# Tuning an antibody Fv against a YafQ family toxin

The target is a type II toxin-antitoxin system YafQ family toxin: MTYTVHTTSKFERDIKRCKKRHLDINLLLETVEILKNTGSLPSQYHPHKLSGKYAGLWECHIQGDWLLIWSQDDTELILLFTDIGTHSDLF

The starting Fv, numbered sequentially along each chain (H: marks heavy, L: light, and target residues have no prefix): VH: QVQLVQSGAEVKKPGASVKVSCKGSGYTLTYNALHWVRQAPGQRLEWIGEIDTLELEAKYNQKFKGRVTLTVDISASTAYMELSSLRSEDTAVYYCARDDYLIPMDIWGQGTLVTVSS VL: DVVMTQSPLSLPVTPGEPASISCRSSQSLVQLFSGSALNWYLQKPGQSPQLLIYGASNRFSGVPDRFSGSGSGTDFTLKISRVEAEDVGVYYCMQSVELPYTFGQGTKVEIK

All structures and effects here come from comparing computed predictions, and none is measured.

## Step 1: L:Q31D and L:V97Y

Q: L:Q31 rests against E12, while L:V97 only grazes R13 and K16. Do these replacements hurt predicted binding?

A: Yes, severely, so the starting design remains the reference, the best so far. The variant cannot be placed reliably. Aspartate may be repelled by E12, but neither replacement is tested alone.

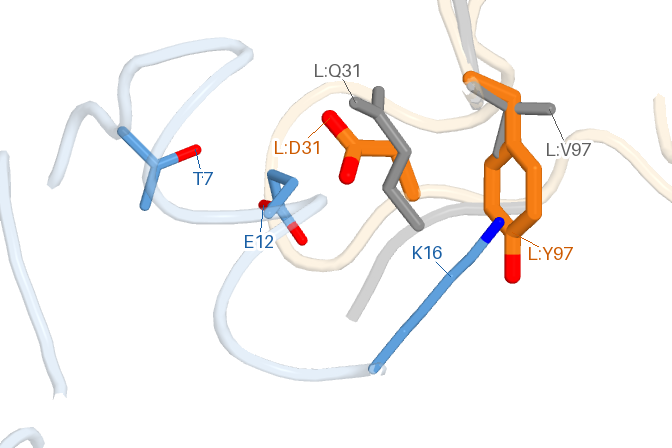
L:Q31D and L:V97Y overlaid on the reference pose near T7, E12 and K16, with old side chains gray, new ones orange and target residues blue. In every panel, a dashed line is a polar contact in that particular model; the discussion ignores those that don't recur across predictions.

## Step 2: L:V97S and L:L99D

Q: L:V97 brushes R13 and K16, and L:L99 lies against R13. Is this pair positive, negative or null for predicted affinity?

A: Strongly negative, most likely. No dependable pose emerges. Although aspartate complements arginine's charge, it may be a poor substitute for leucine's nonpolar packing.

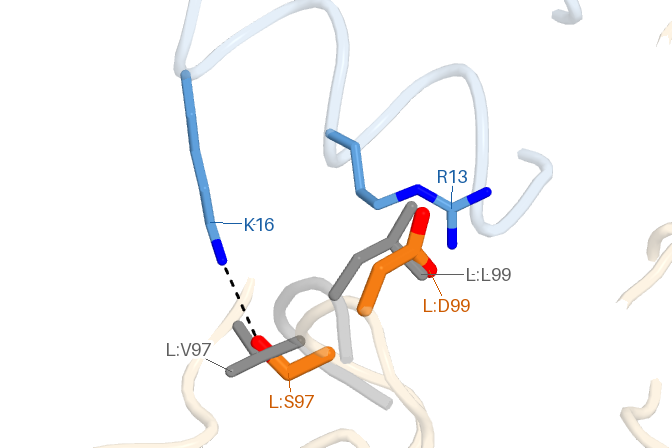
L:V97S and L:L99D with R13 and K16.

## Step 3: L:Q31L and L:S34R

Q: L:Q31 touches E12, and L:S34 hydrogen-bonds to T7 and E12. Do the replacements leave predicted affinity intact?

A: No, it drops sharply, and the binding mode becomes uncertain. Losing serine's small, well-placed hydroxyl is one plausible cost.

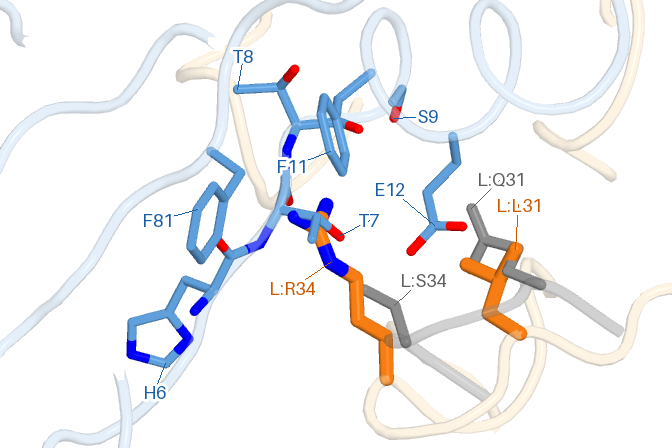
L:S34R and L:Q31L overlaid on the reference pose near T7, S9, F11 and E12.

## Step 4: H:Y101R, L:L99F and L:Y101A

Q: H:Y101 sits against T8 and L80. L:L99 contacts R13, to which L:Y101 makes a hydrogen bond. Does this trio hurt modelled binding?

A: Yes, it is predicted to weaken. H:R101 meets T8 and T82, and L:F99 stays on R13, but L:A101 has no lasting contact. The lost bond to R13 may outweigh a new salt bridge between H:E55 and K53.

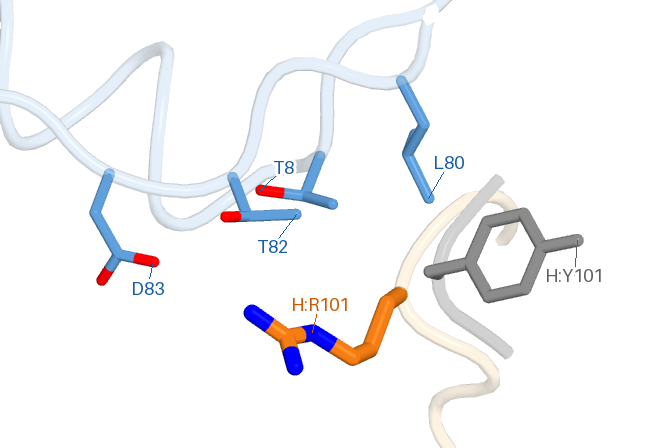
H:Y101R with T8, L80, T82 and D83.

## Step 5: H:Y101Q and L:V97E

Q: H:Y101 leans on T8 and L80, while L:V97 hardly reaches R13 and K16. How does this pair rate for predicted affinity: positive, negative or null?

A: Null, most likely, and the reference stands. L:E97 packs against K16 and forms a salt bridge with it, while H:Q101 keeps L80 but loses T8. Gain and loss may cancel, or both may be minor.

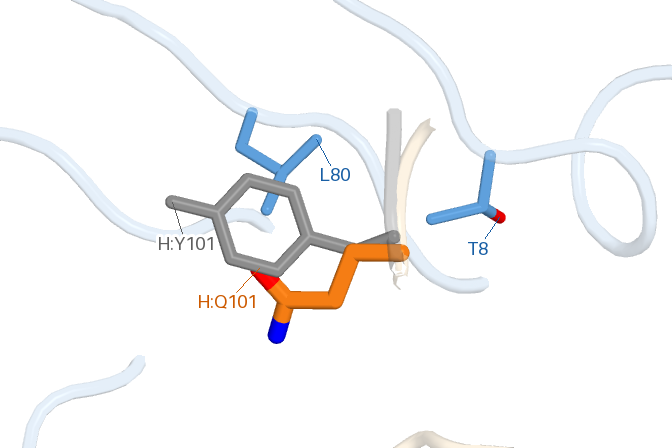
H:Y101Q beside T8 and L80.

## Step 6: H:Y101E, L:Q31G and L:V97D

Q: H:Y101 contacts T8 and L80, L:Q31 contacts E12, and L:V97 skims R13 and K16. Does predicted affinity survive these replacements intact?

A: No, it falls steeply. There is no trustworthy pose to explain why, though glycine removes a side chain from E12 and could loosen CDR-L1.

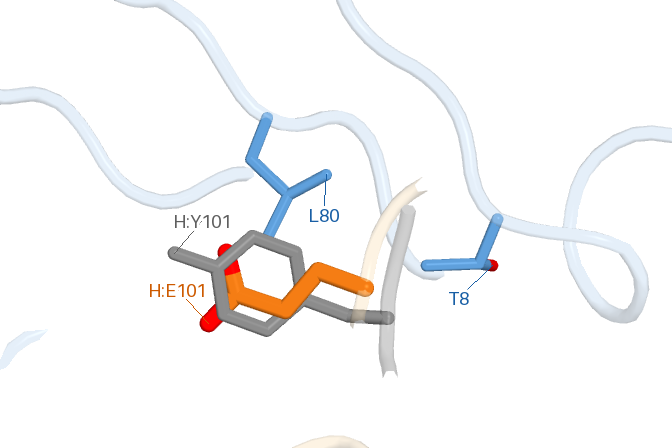
H:Y101E with T8 and L80.

## Step 7: H:E55R and L:Q31N

Q: H:E55 hydrogen-bonds to Y54 and sits near D83, another acid. L:Q31 rests on E12. Do the replacements hurt predicted binding?

A: No, they help, and this variant becomes the reference. H:R55 forms a salt bridge with D83, bonds to the D89 backbone and touches L90, although it approaches the positive K10. L:N31 keeps E12 and adds a hydrogen bond to K16. Nearby, L:V97 settles against K16 and L:S34 loses its bond to T7. Turning repulsion into attraction at D83 is a likely benefit, but either replacement could contribute.

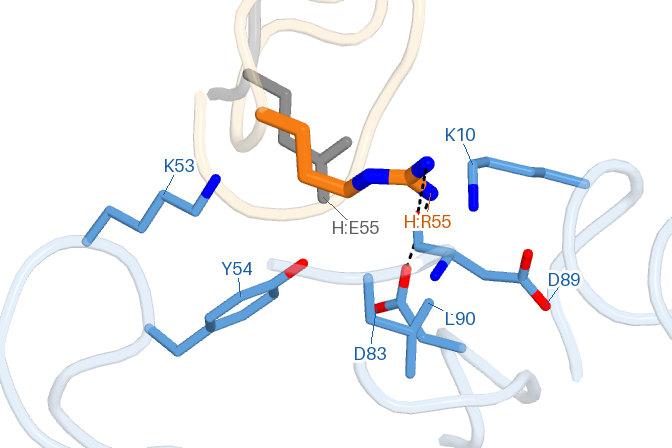
H:E55R among K10, Y54, D83, D89 and L90.

## Step 8: H:K59Y and H:Y101F

Q: In this reference, H:K59 just reaches D14 and H:Y101 lies on L80. Is the expected effect on affinity positive, negative or null?

A: Negative, most likely. H:Y59 only brushes K10, H:F101 stays on L80, and H:R55 gains a hydrogen bond to Y54. These contacts do not explain the decline.

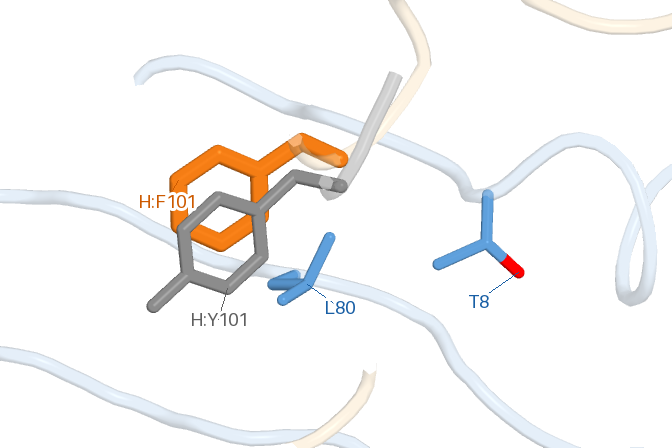
H:Y101F near T8 and L80.

## Step 9: H:D52W, H:L102H and L:V97W

Q: H:D52 scarcely meets K10, H:L102 contacts H6 and T7, and L:V97 contacts K16. Do the replacements leave predicted affinity where it is?

A: No, it increases, and all three enter the reference. H:W52 packs against K10, and H:H102 retains the target's H6. L:W97 lies against K16 and makes a backbone hydrogen bond to it, while L:N31 loses its own bond there. Broad rings plausibly suit the long hydrocarbon stems of the two lysines, though the credit cannot be divided.

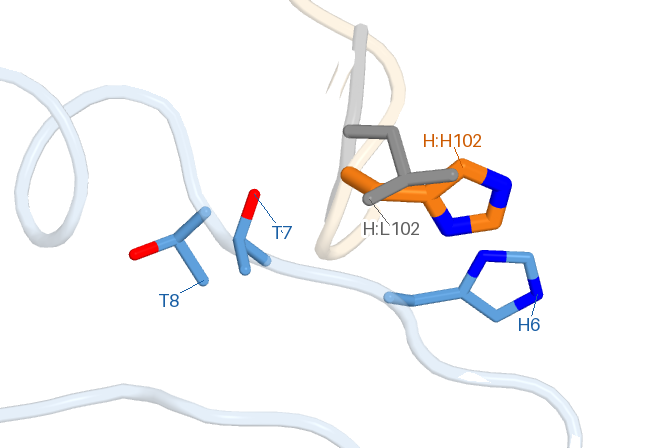
H:L102H beside target residues H6, T7 and T8.

## Step 10: H:W52E and L:W97Q

Q: H:W52 covers K10, and L:W97 covers K16. Does replacing both hurt computed binding?

A: Yes, a large loss is predicted. H:E52 has no stable contact, L:Q97 only grazes K16, and the Fv shifts, taking H:L54 off Y54. A salt bridge from L:E98 to K16 does not compensate, which supports the idea that ring packing matters.

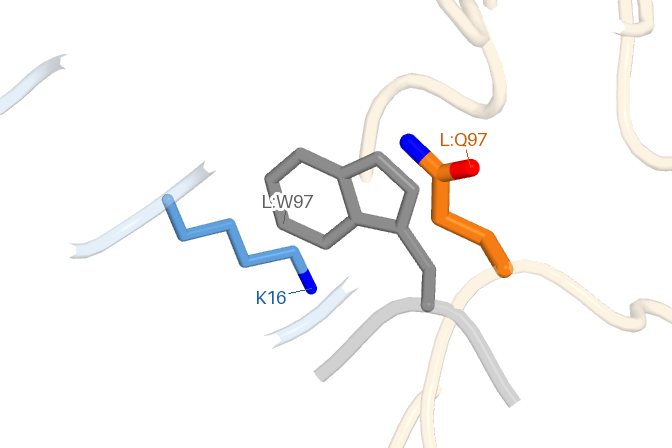
L:W97Q next to K16.

## Step 11: H:W52K, L:F33Y and L:S34N

Q: H:W52 rests on K10, and L:S34 bonds to E12. L:F33 nestles among T7, F11, E12, I15, L28, L29 and V32. Is this set positive, negative or null for predicted affinity?

A: Very negative, most likely, with no reliable placement. Tyrosine's hydroxyl may fit poorly in the largely nonpolar pocket, and H:K52 could repel K10.

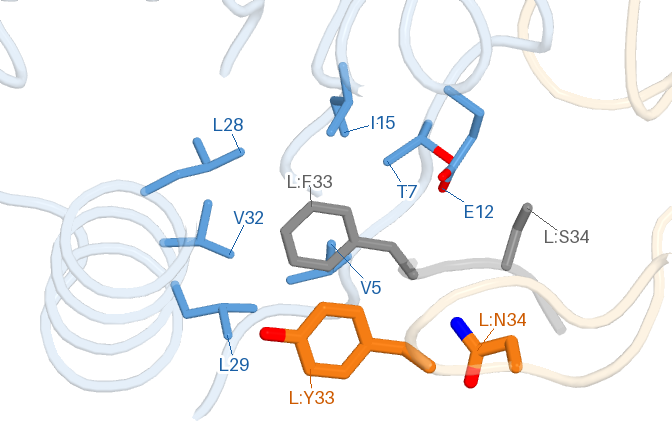
L:F33Y and L:S34N overlaid on the reference pose among T7, E12, I15, L28, L29 and V32.

## Step 12: H:W52L, L:L32K and L:E98Q

Q: H:W52 contacts K10, and L:E98 skims R13. L:L32 covers I15, I25 and L29 and makes a backbone hydrogen bond to E12. Does modelled affinity stay intact?

A: No, it is predicted to plunge. The pose shifts, H:L52 loses steady contact, and L:K32 merely brushes K19. L:F33 loses its backbone bond to E12. New hydrogen bonds, including one from L:Q98 to K16, apparently cannot replace the lost hydrophobic packing.

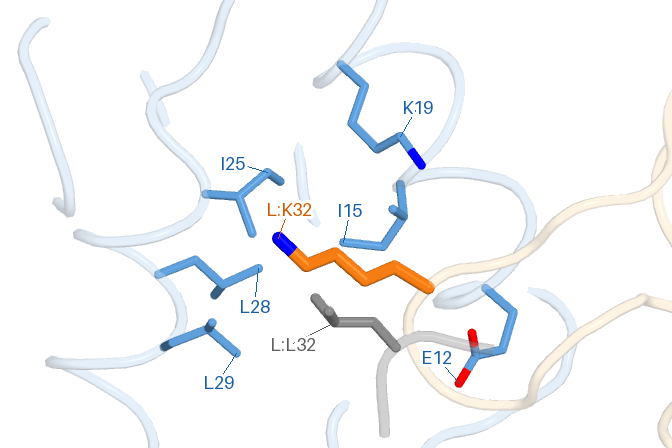
L:L32K with I15, K19, I25 and L29.

## Step 13: H:R55K, H:H102N and L:F33Y

Q: H:R55 pairs with D83 and touches Y54, H:H102 meets the target's H6, and L:F33 fills its pocket. Do these replacements hurt predicted binding?

A: Yes, badly. H:K55 bonds to the L90 backbone but loses the salt bridge, and H:N102 moves to T7 and T8. L:Y33 stays in the pocket without packing against E12 or L28. Even conservative replacements seem able to spoil the fit, though no single culprit is isolated.

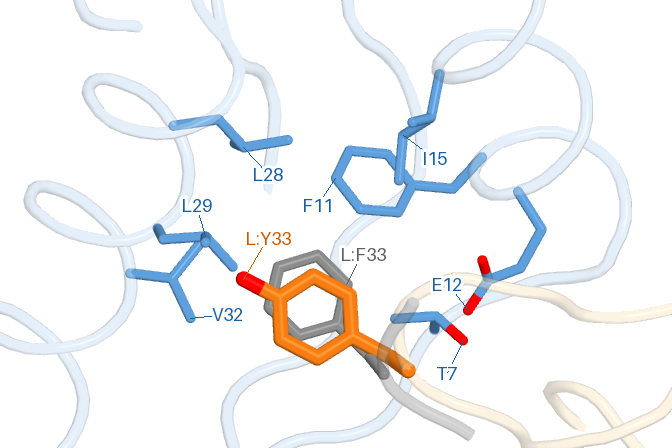
L:F33Y among F11, E12, I15, L28, L29 and V32.

## Step 14: H:N32K and L:L99Y

Q: H:N32, in CDR-H1, has no regular partner on the target, while L:L99 lies along R13. Is the predicted affinity effect positive, negative or null?

A: Heavily negative, most likely. H:K32 still lacks a partner, L:Y99 still meets R13, and H:L54 picks up L57. The contacts offer no clear reason for such a loss.

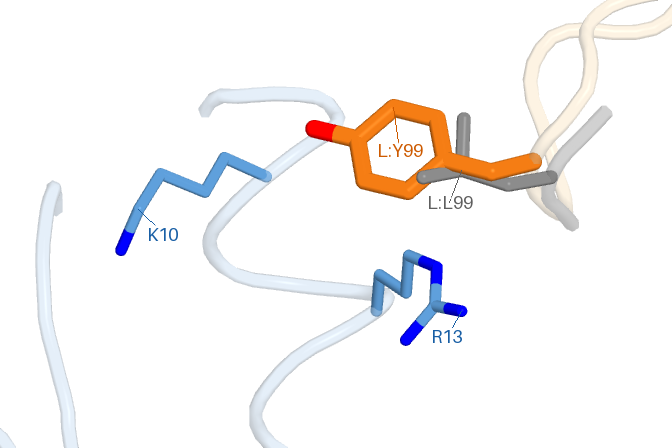
L:L99Y with K10 and R13.

## Step 15: H:L54N and L:S34R

Q: H:L54 leans on Y54, and L:S34 makes side-chain and backbone hydrogen bonds to E12. Is predicted affinity preserved?

A: No, it drops a long way. H:N54 hardly reaches K53 and Y54. L:R34 bonds to S9 and the T7 backbone, but of its two bonds to E12 only the backbone one remains. The new bonds probably cannot offset that loss and the reduced packing on Y54.

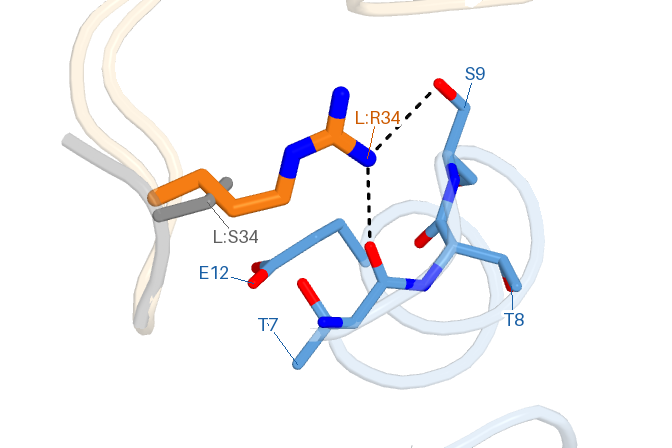
L:S34R beside T7, T8, S9 and E12.

## Step 16: H:E50D, H:L54Y and L:F33Q

Q: H:E50 forms a salt bridge with R13, H:L54 touches Y54, and L:F33 occupies the nonpolar pocket. Does this combination hurt predicted binding?

A: Yes, greatly. The Fv adopts a different pose, with H:D50 grazing the target's H46, H:Y54 against its H61 and H87, and L:Q33 making no consistent contact. A shorter acid and a polar replacement for the ring may release two anchors at once.

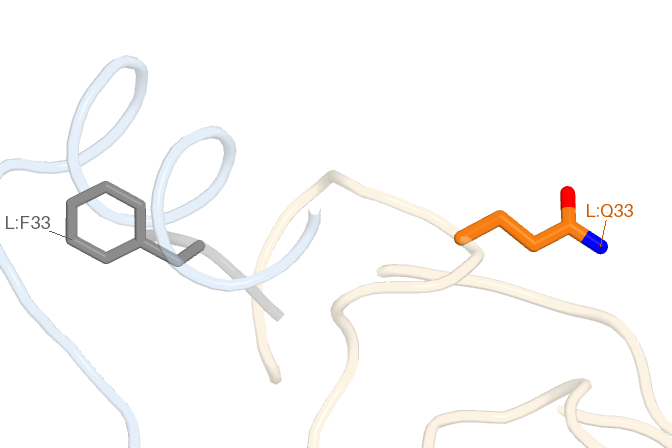
L:F33Q with the reference binder overlaid on the variant's pose and no target residue close enough to draw.

## Step 17: H:Y101E and L:W97Y

Q: H:Y101 rests on L80, and L:W97 holds K16 through packing and a backbone hydrogen bond. Is this pair positive, negative or null for predicted affinity?

A: Positive, most likely, and both are kept. H:E101 and L:Y97 preserve those contacts, and L:N31 regains its bond to K16, perhaps because the smaller ring leaves room. L:Y97 and H:E101 also appear in steps 1 and 6, respectively, so those losses may stem from the accompanying replacements or the different reference.

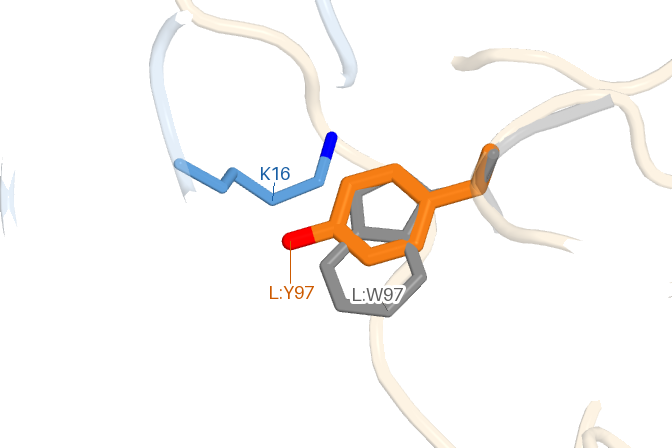
L:W97Y next to K16.

## The resulting design

The best design is that of step 17, predicted to bind far better than the start. It carries H:D52W, H:E55R, H:Y101E, H:L102H, L:Q31N and L:V97Y, and its interface is modelled with confidence.

Its sequence: VH: QVQLVQSGAEVKKPGASVKVSCKGSGYTLTYNALHWVRQAPGQRLEWIGEIWTLRLEAKYNQKFKGRVTLTVDISASTAYMELSSLRSEDTAVYYCARDDEHIPMDIWGQGTLVTVSS VL: DVVMTQSPLSLPVTPGEPASISCRSSQSLVNLFSGSALNWYLQKPGQSPQLLIYGASNRFSGVPDRFSGSGSGTDFTLKISRVEAEDVGVYYCMQSYELPYTFGQGTKVEIK

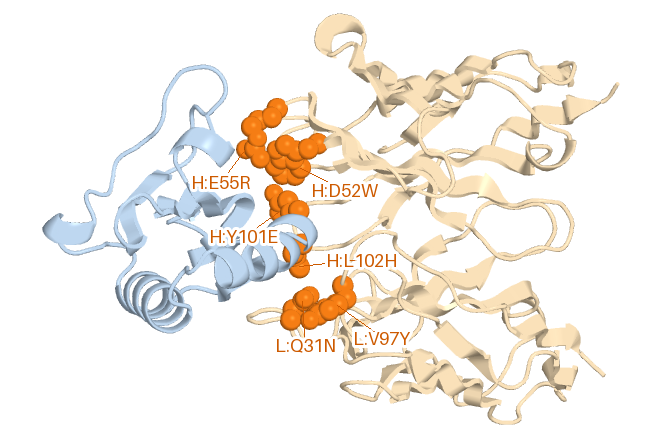
The whole final complex, with the target pale blue, the binder pale orange and side chains that differ from the start as orange spheres.

## What this target wants from a binder

The predictions favor a hydrophobic CDR-L1 anchor against the target's helices: L:L32 on I15, I25 and L29, and L:F33 in the neighboring pocket. Compact polar side chains flank it, with L:S34 bonding to E12 and L:N31 to K16.

Around that anchor, they favor aromatic rings against the lysines, H:W52 on K10 and L:Y97 on K16. They also favor long, oppositely charged partners for R13 and D83, supplied by H:E50 and H:R55. L:L99 and L:Y101 help hold R13, nonpolar H:L54 covers K53 and Y54, and H:H102 meets the target's H6. Position H:101 looks more permissive, since several side chains reach L80.

The predictions argue against adding polarity at L:32 or L:33, enlarging L:S34, or giving up the rings on the lysines and the contacts with R13. Because every step combines replacements, these preferences are inferences. The recurring pattern is that extra hydrogen bonds do not rescue predicted binding once the main packing contacts are lost.